Substitutions in an antibody Fv designed against a bacterial DUF503 domain-containing protein

The target was a bacterial DUF503 domain-containing protein: MVIGAATFELEITDGVTLKDKRQVVRSLLDRLRHQLRVAAAEVDDLNSRQFATIAVVTVSNKDAVVHRTLAYANTLVTSEPRVQVMDFRTEIL

The starting Fv, with heavy (HC) and light (LC) chains each numbered sequentially, was: VH: EVQLVESGGGLVQPGGSLRLSCAASGFTVGSHVLHWVRQATGKGLEWVSGITASGKLFYPDSVKGRFTISRENAKNSLYLQMNSLRAGDTAVYYCARRSDSILTLIYGLDVWGQGTTVTVSS VL: DIQMTQSPSTLSASVGDRVTITCRASQSIDERLAWYQQKPGKAPKLLIYKASNLYSGVPSRFSGSGSGTEFTLTISSLQPDDFATYYCKQRDYIPTFGQGTKVEIK

Folding the sequences together gives this model.
């Protein structure tokens, strides 16, 4: 059993209100869950208009599948024009 | 044991250059946000550069264009290239690691070196 | 740039005293603040992260509070080991430190 996690530290580039930030984050989380079938949540900076920290968790019986899924998650998040990825980190648990 | 050890400090004339090194042990430099922080004698702490795990670089205006942060994963080391040095750059220079554990999300500078002294004087 | 302003700059206290140090940010930083302790000739040590969480190994007499623009560090009963300089720092990617608060023996 292989468990992989990733965190994304994000800056919201166009956010005016906390509601605007939360809409961007919800959209990202929904796409991560739907397209990659990962568990995803906002885990820090919940009340910041400017920043968000999101996490992704996935499980497989193969290391290569976990790494590929986390790489796809990075591509999905980095292609979102309303955020700047300040840092991306992965860990095998 | 997690450690950072700075080296490369010394006496240099204004306009000169110096390269600081920070050797890491007990963790991988490429997996953390790392910073250089300086402190002039009798003064407070001043941040002077940072590099993220993904390789994004940050500088304050006071050193931008003069200082360059870099890392070398093969040697597990962080560097600060300092050019066009001024008297105001005289300080103890620390390297510091941000805690980036996914499980705890601390984000604080949890490991510091003991510092290396840079003196800019004619 | 986010400026961090600490008060007081210097504080004289006796062992057993309650000590309170404040830090103000020039704009809201939510809970993105840490406290550090530094003794002469030594590197800083992390005390408090995310405004109010004790870092591992930090004695429970230390506590932090605040959010937005105003933050406090409290030492409930000052011990000899606590005579040091304390810094707040916001944790942005261009971080800034307060100017420091020196806690001296009375």
């Amino acid at each position: 059993m292989v468990i992989g996690a990733a965190t994304f530290e994000l800056e919201i580039t166009d956010g005016v209100t906390l509601k605007d930030k939360r809409q961007v984050v919800r959209s990202l989380l929904d796409r991560l869950r739907h397209q990659l079938r990962v568990a995803a949540a906002e885990v820090d900076d919940l009340n910041s208009r400017q920043f968000a920290t999101i996490a992704v968790v996935t499980v497989s019986n193969k290391d290569a599948v976990v790494h590929r899924t986390l790489a796809y998650a990075n591509t999905l998040v980095t292609s979102e024009p309303r955020v700047q990825v300040m840092d991306f980190r992965t860990e095998i648990l | 044991e997690v450690q950072l050890v700075e080296s490369g400090g010394g006496l240099v004339q204004p306009g000169g250059s110096l390269r600081l090194s920070c050797a890491a042990s007990g963790f991988t430099v490429g997996s953390h946000v790392l910073h250089w922080v300086r402190q002039a004698t009798g003064k407070g702490l001043e941040w002077v550069s940072g590099i993220t795990a993904s390789g994004k670089l940050f500088y304050p205006d006071s050193v931008k264009g003069r200082f360059t942060i870099s890392r070398e994963n093969a040697k597990n080391s962080l560097y600060l290239q300092m050019n066009s040095l001024r008297a105001g750059d005289t300080a103890v220079y620390y390297c510091a690691r941000r805690s980036d554990s996914i499980l705890t999300l601390i984000y604080g500078l949890d490991v510091w070196g003991q510092g290396t002294t840079v003196t800019v004087s004619s | 740039d986010i400026q961090m302003t600490q008060s007081p700059s210097t504080l004289s206290a006796s062992v057993g005293d309650r000590v309170t140090i404040t830090c103000r940010a020039s704009q809201s930083i939510d809970e993105r603040l840490a406290w550090y302790q530094q003794k002469p000739g030594k590197a800083p040590k992390l005390l408090i992260y995310k405004a109010s969480n004790l870092y591992s190994g930090v004695p429970s007499r230390f506590s932090g509070s605040g959010s937005g623009t105003e933050f406090t560090l409290t030492i409930s009963s000052l011990q000899p080991d606590d005579f040091a300089t304390y810094y707040c720092k916001q944790r942005d990617y261009i971080p800034t430190f307060g100017q420091g608060t020196k806690v001296e023996i009375k």

All structures and binding outcomes described here were computed, not measured.

The main finding for LC R91I was that it weakened the predicted interaction with the target. In the starting design, LC R91 in CDR-L3 formed a salt bridge with target D45. Isoleucine cannot pair with a carboxylate, and the mutant could not be placed reliably on the target, suggesting that the charge pair helped anchor the Fv. The starting design remained the incumbent.

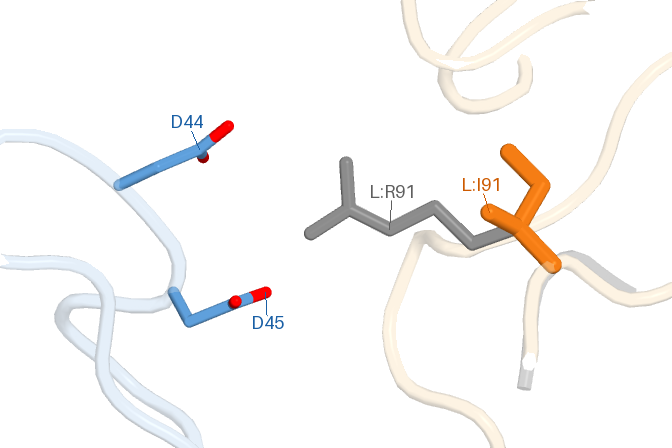
LC R91I with target D44 and D45; close-ups show the old side chain in gray, the new one in orange and target residues in blue. In every panel, a dashed line is a polar contact in that particular model; only those that persist from model to model count as bonds in the text.

For HC K56Q, HC R98N and LC R32W together, binding was predicted to be far weaker than the incumbent's. HC K56 had rested against target M86, HC R98 had paired with target E9, and LC R32 had paired with target D45 while touching F51. No dependable binding pose emerged. Removing three positive charges opposite an acidic surface was a likely cause, although their shares could not be separated. None was kept.

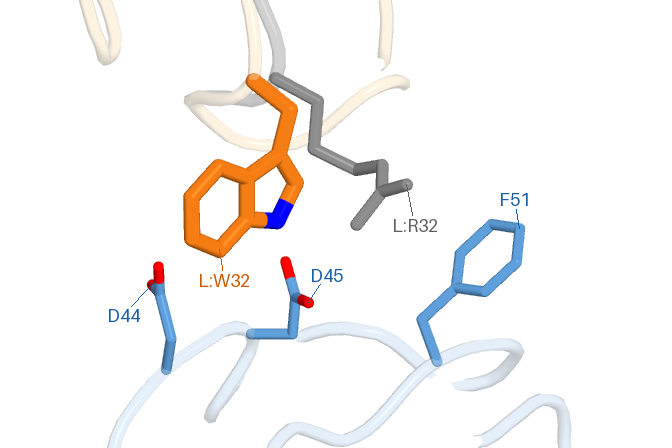
LC R32W, laid onto the earlier design's pose, with target D44, D45 and F51.

The combination of HC S31E, HC Y107K and LC D92N appeared to help modelled binding. HC Y107 had only grazed target E9, D44 and T53, whereas lysine formed a salt bridge with D44 and a hydrogen bond to T53. HC E31 gained a backbone hydrogen bond to target R89, as did HC I102 to target E91, and LC N92 and LC Y93 settled against target F51. No single substitution could be credited, and all three entered the new incumbent.

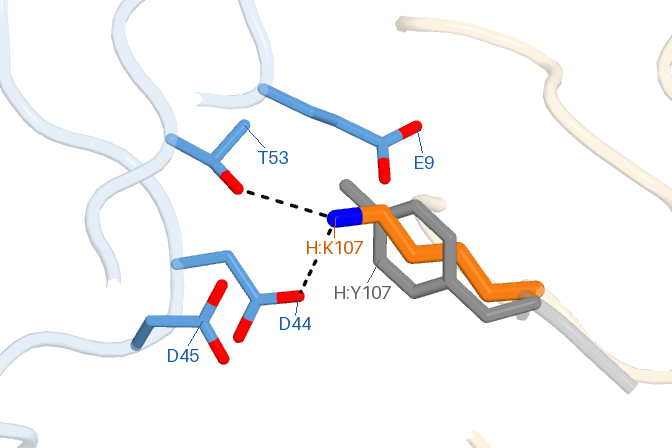
HC Y107K with target E9, D44, D45 and T53.

For predicted binding, HC L103F was essentially inconsequential. Leucine and phenylalanine at this CDR-H3 position both lay against target L93, so either hydrophobic side chain seemed adequate. HC L105 gained contact with target D44, while HC I102 lost its backbone hydrogen bond to target E91. The incumbent was retained.

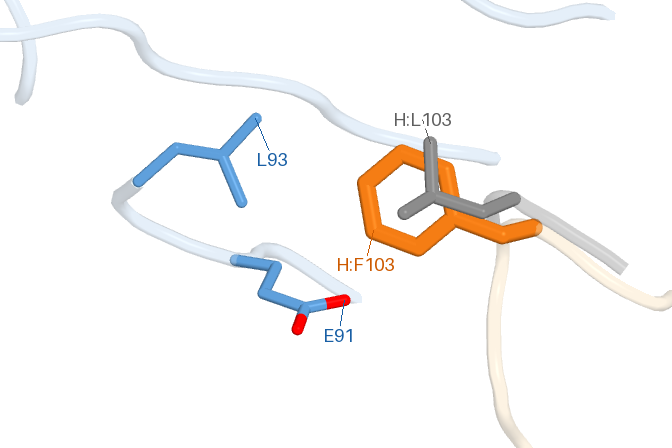
HC L103F with target E91 and L93.

On the next prediction, HC R98S made binding much weaker. The CDR-H3 arginine had formed a salt bridge with target E9, and serine made no lasting contact. LC R91 switched to target E9 at the expense of D44 and D45, and HC S54 lost its backbone hydrogen bond to target D87. HC R98 thus seemed to support a wider charge network, and it stayed.

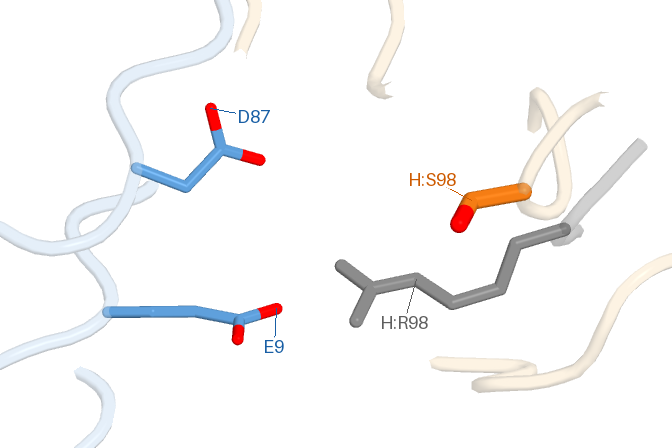
HC R98S with target E9 and D87.

With the incumbent as the baseline, HC T52V, LC D30P and LC R91S lowered predicted affinity. HC V52 and LC P30 preserved the contacts with target D87 and S48, respectively. LC S91, however, gave up the arginine's salt bridges to target D44 and D45, and the backbone hydrogen bond from HC S54 to target D87 disappeared. The lost charge was a plausible cause, echoing LC R91I, but was not isolated. The mutant was discarded.

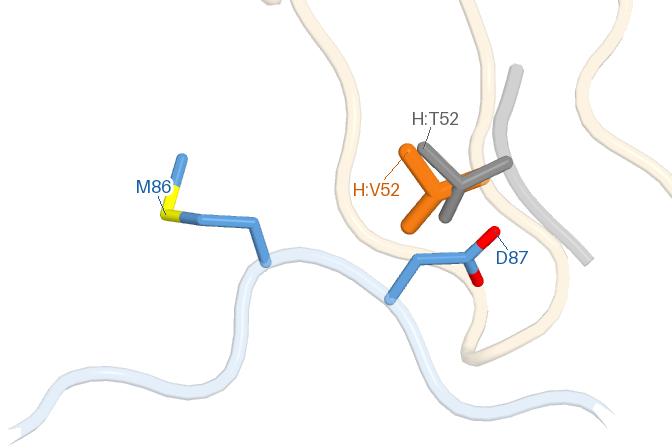
HC T52V with target M86 and D87.

The point to note about HC L105M was that it left the predicted interaction about as strong as before. Methionine covered target V43 as leucine had, consistent with a hydrophobic CDR-H3 contact that tolerated some change in shape. Leucine was kept.

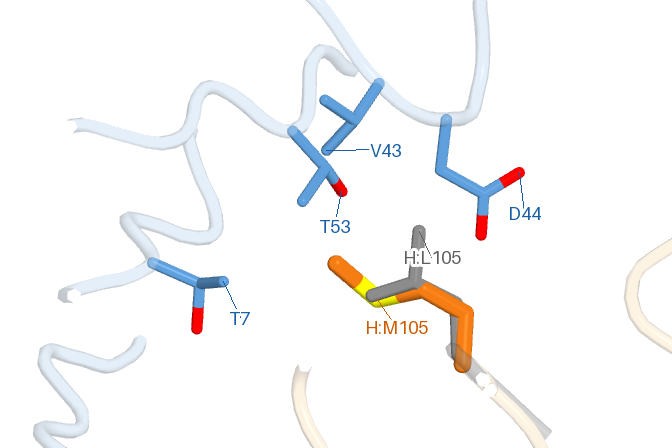
HC L105M with target T7, V43, D44 and T53.

For HC A53V, HC K56D and LC Y93I, the computed verdict was weaker binding than the incumbent's. HC A53 had made a backbone hydrogen bond to target D87 and touched R89, but valine only skimmed D87 and F88. HC D56 and LC I93 both lost contact with target M86, although LC I93 still met F51. HC S54 and HC I102 also lost backbone hydrogen bonds. These losses apparently outweighed a new salt bridge between HC K107 and target E9, and the set was dropped.

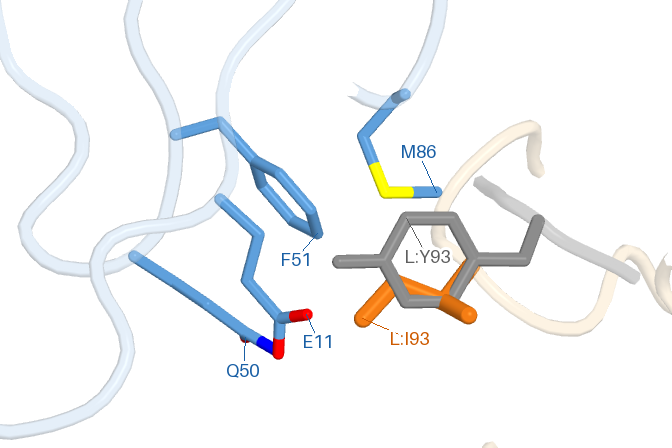
LC Y93I with target E11, Q50, F51 and M86.

LC D30R appeared to hurt modelled binding severely. The CDR-L1 aspartate had sat against S48 in a target loop, and the mutant had no well-defined pose. That modest contact did not explain so large an effect, although arginine may have been too bulky or been repelled by nearby LC R32. The aspartate stayed.

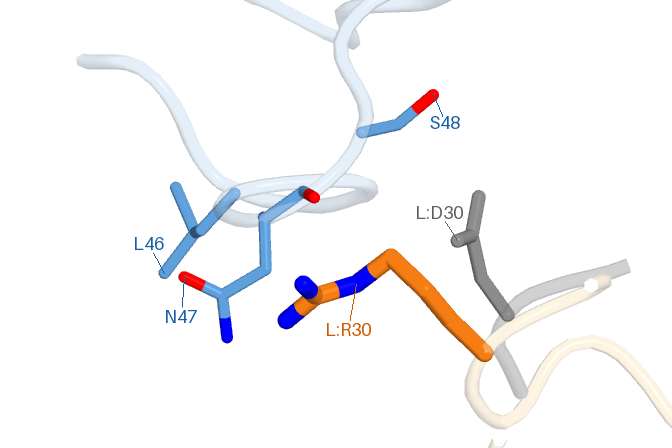
LC D30R, laid onto the earlier design's pose, with target L46, N47 and S48.

For predicted binding, HC D100I was harmful. The CDR-H3 aspartate had lain near the like charges of target E9 and D87, but also made a backbone hydrogen bond to target R89. Isoleucine touched R89 without that bond, and HC E31 and HC A53 lost their backbone hydrogen bonds to target R89 and D87. Relief of repulsion, even with HC K107 now pairing with target E9, seemingly did not repay the looser hold on this strand. The incumbent stood.

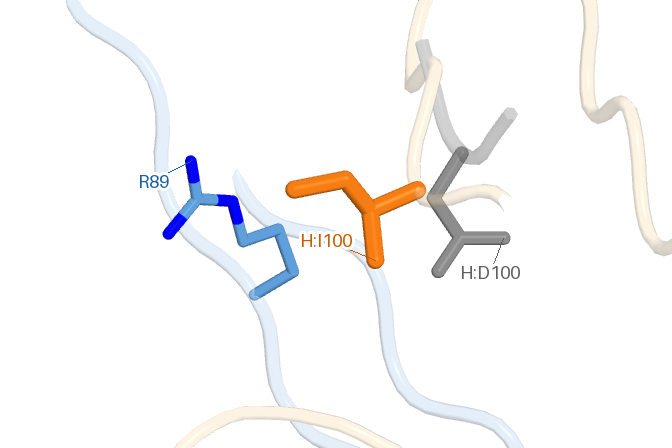
HC D100I with target R89.

As predicted by the model, LC Y93H made binding little different. The CDR-L3 tyrosine had lain against target F51 and M86. Histidine kept F51 and exchanged M86 for packing and a hydrogen bond with target E11, apparently an even trade. It was not adopted.

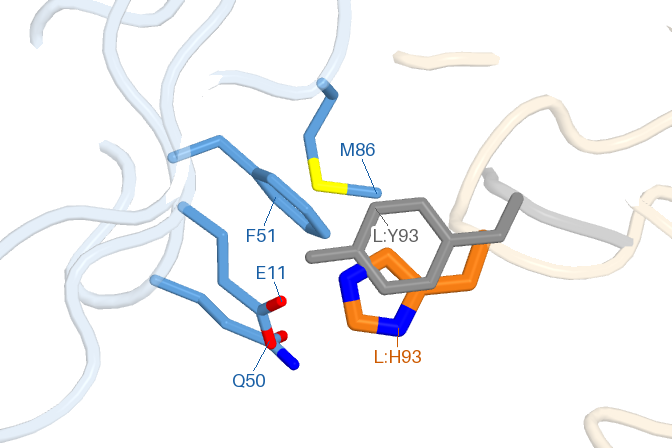
LC Y93H with target E11, Q50, F51 and M86.

Relative to the incumbent, HC S54I raised predicted affinity. The CDR-H2 serine had made both backbone and side-chain hydrogen bonds to target D87. Isoleucine kept the backbone bond and nestled against target D87 and F88, suggesting that covering this strand with a larger nonpolar group was worth more than the hydroxyl's bond. This mutant became the incumbent.

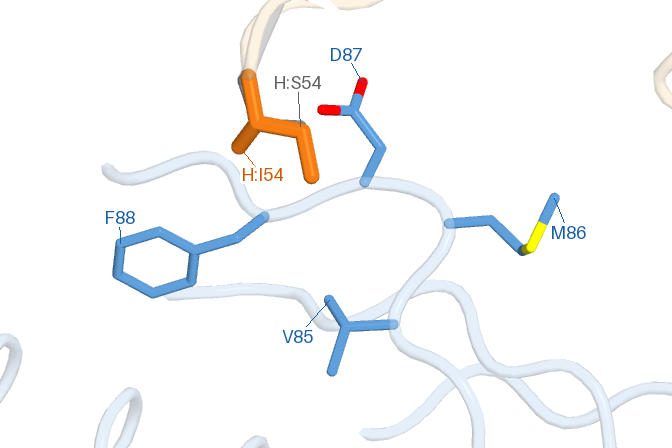
HC S54I with target V85, M86, D87 and F88.

The main finding for HC K107S was a weaker predicted interaction. Lysine had touched target E9, paired with D44 and hydrogen-bonded to T53. Serine, probably too short to reach them, held no persistent contact and was not carried forward.

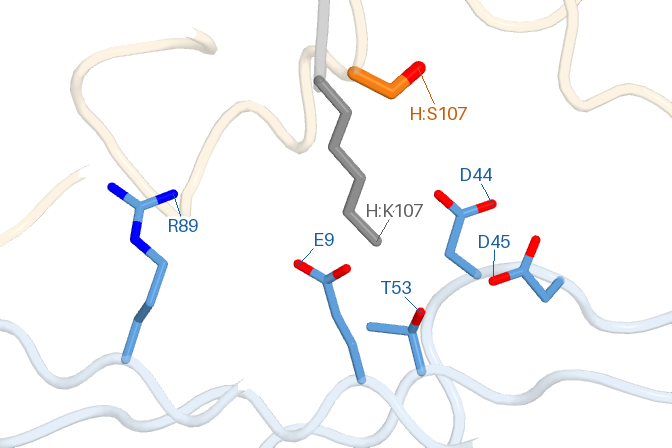
HC K107S with target E9, D44, D45, T53 and R89.

For HC T52S, HC D100Y and LC R32Y, computed binding was far weaker than the incumbent's. HC D100, which in this incumbent formed a salt bridge with target R89, gave way to a tyrosine that touched R89 and hydrogen-bonded to target T7. LC Y32 hydrogen-bonded to target D44 but lost the arginine's D45 salt bridge and F51 contact. HC S52 added a hydrogen bond to the backbone of target M86. The new bonds, and a pairing of HC K107 with target E9, apparently could not replace the lost charge pairs. All three substitutions were rejected.

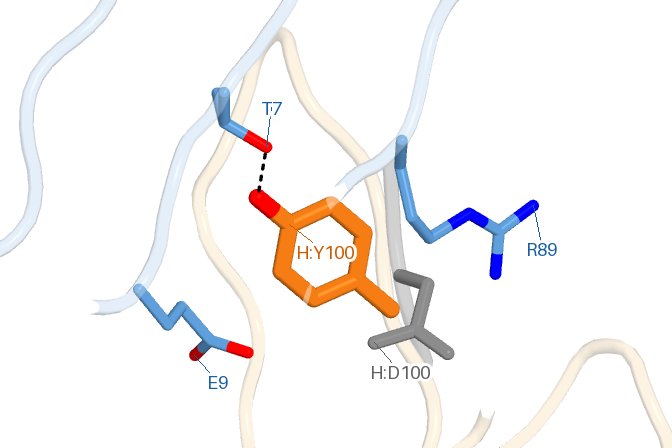
HC D100Y with target T7, E9 and R89.

HC D100S appeared neutral for modelled binding. Serine replaced the salt bridge to target R89 with a backbone hydrogen bond, while HC K107 gained a salt bridge with target D45 and HC L103 left target L93. Set beside the isoleucine result, this suggested that a small polar side chain mattered more here than negative charge. The incumbent was unchanged.

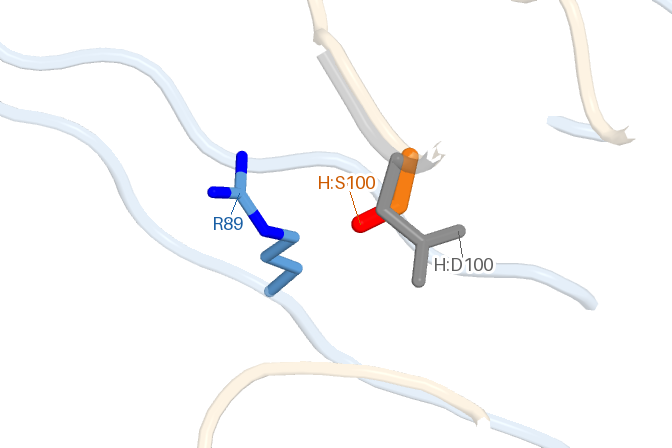
HC D100S with target R89.

For predicted binding, HC S99D, HC L103F and HC K107Y were jointly beneficial. Neither serine nor aspartate at HC position 99 engaged the target steadily, and HC F103 kept the contact with target L93. HC Y107 lay against target E9 without the lysine's bonds to D44 and T53. The like charge near HC D100 changed from target E9 to D87, and HC A53 and HC I102 lost contact with target R89 and A6, respectively. These contacts did not explain the gain. All three substitutions were carried forward.

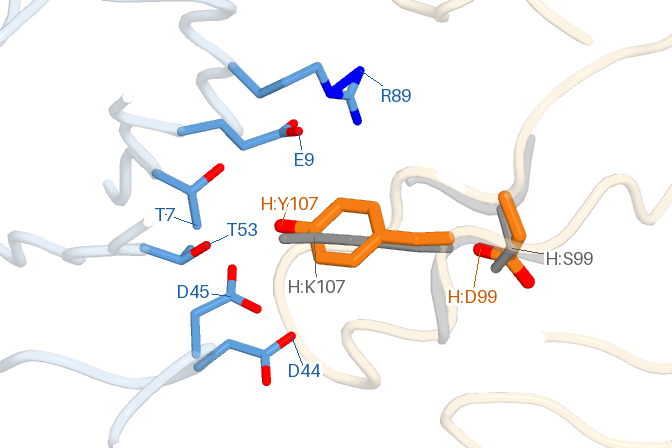
HC K107Y and HC S99D with target T7, E9, D44, D45, T53 and R89.

This last mutant was the best design overall: VH: EVQLVESGGGLVQPGGSLRLSCAASGFTVGEHVLHWVRQATGKGLEWVSGITAIGKLFYPDSVKGRFTISRENAKNSLYLQMNSLRAGDTAVYYCARRDDSIFTLIYGLDVWGQGTTVTVSS VL: DIQMTQSPSTLSASVGDRVTITCRASQSIDERLAWYQQKPGKAPKLLIYKASNLYSGVPSRFSGSGSGTEFTLTISSLQPDDFATYYCKQRNYIPTFGQGTKVEIK

It differed from the start by HC S31E, HC S54I, HC S99D, HC L103F and LC D92N, with HC position 107 back at tyrosine. Its predicted binding was far better than the starting design's, and its interface was modelled with moderate confidence.

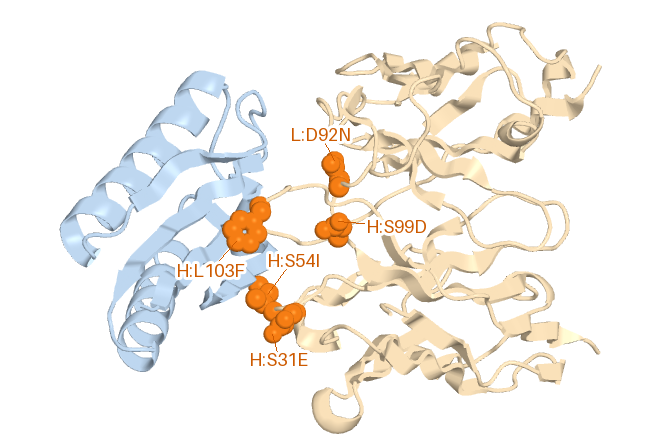
The final complex, with the target in pale blue, the binder in pale orange and side chains that differ from the start as orange spheres.

Overall, the predictions favored a binder that met target E9, D44 and D45 with positive side chains. The evidence was clearest for HC R98 and LC R91, with LC R32 and LC K50 supplying further salt bridges. Along target V85 to R89, they favored backbone hydrogen bonds backed by nonpolar packing, notably from HC I54, the only gain traced to a single substitution. HC position 100 suited a small polar residue, and HC position 107 a long one such as lysine or tyrosine. HC positions 103 and 105 accepted alternative hydrophobic side chains against target L93 and V43, and LC position 93 accepted tyrosine or histidine. The predictions disfavored removing the paired arginines, shortening HC position 107 to serine, placing a bulky hydrophobic residue at HC position 100, and introducing arginine at LC position 30, despite the acidic surface.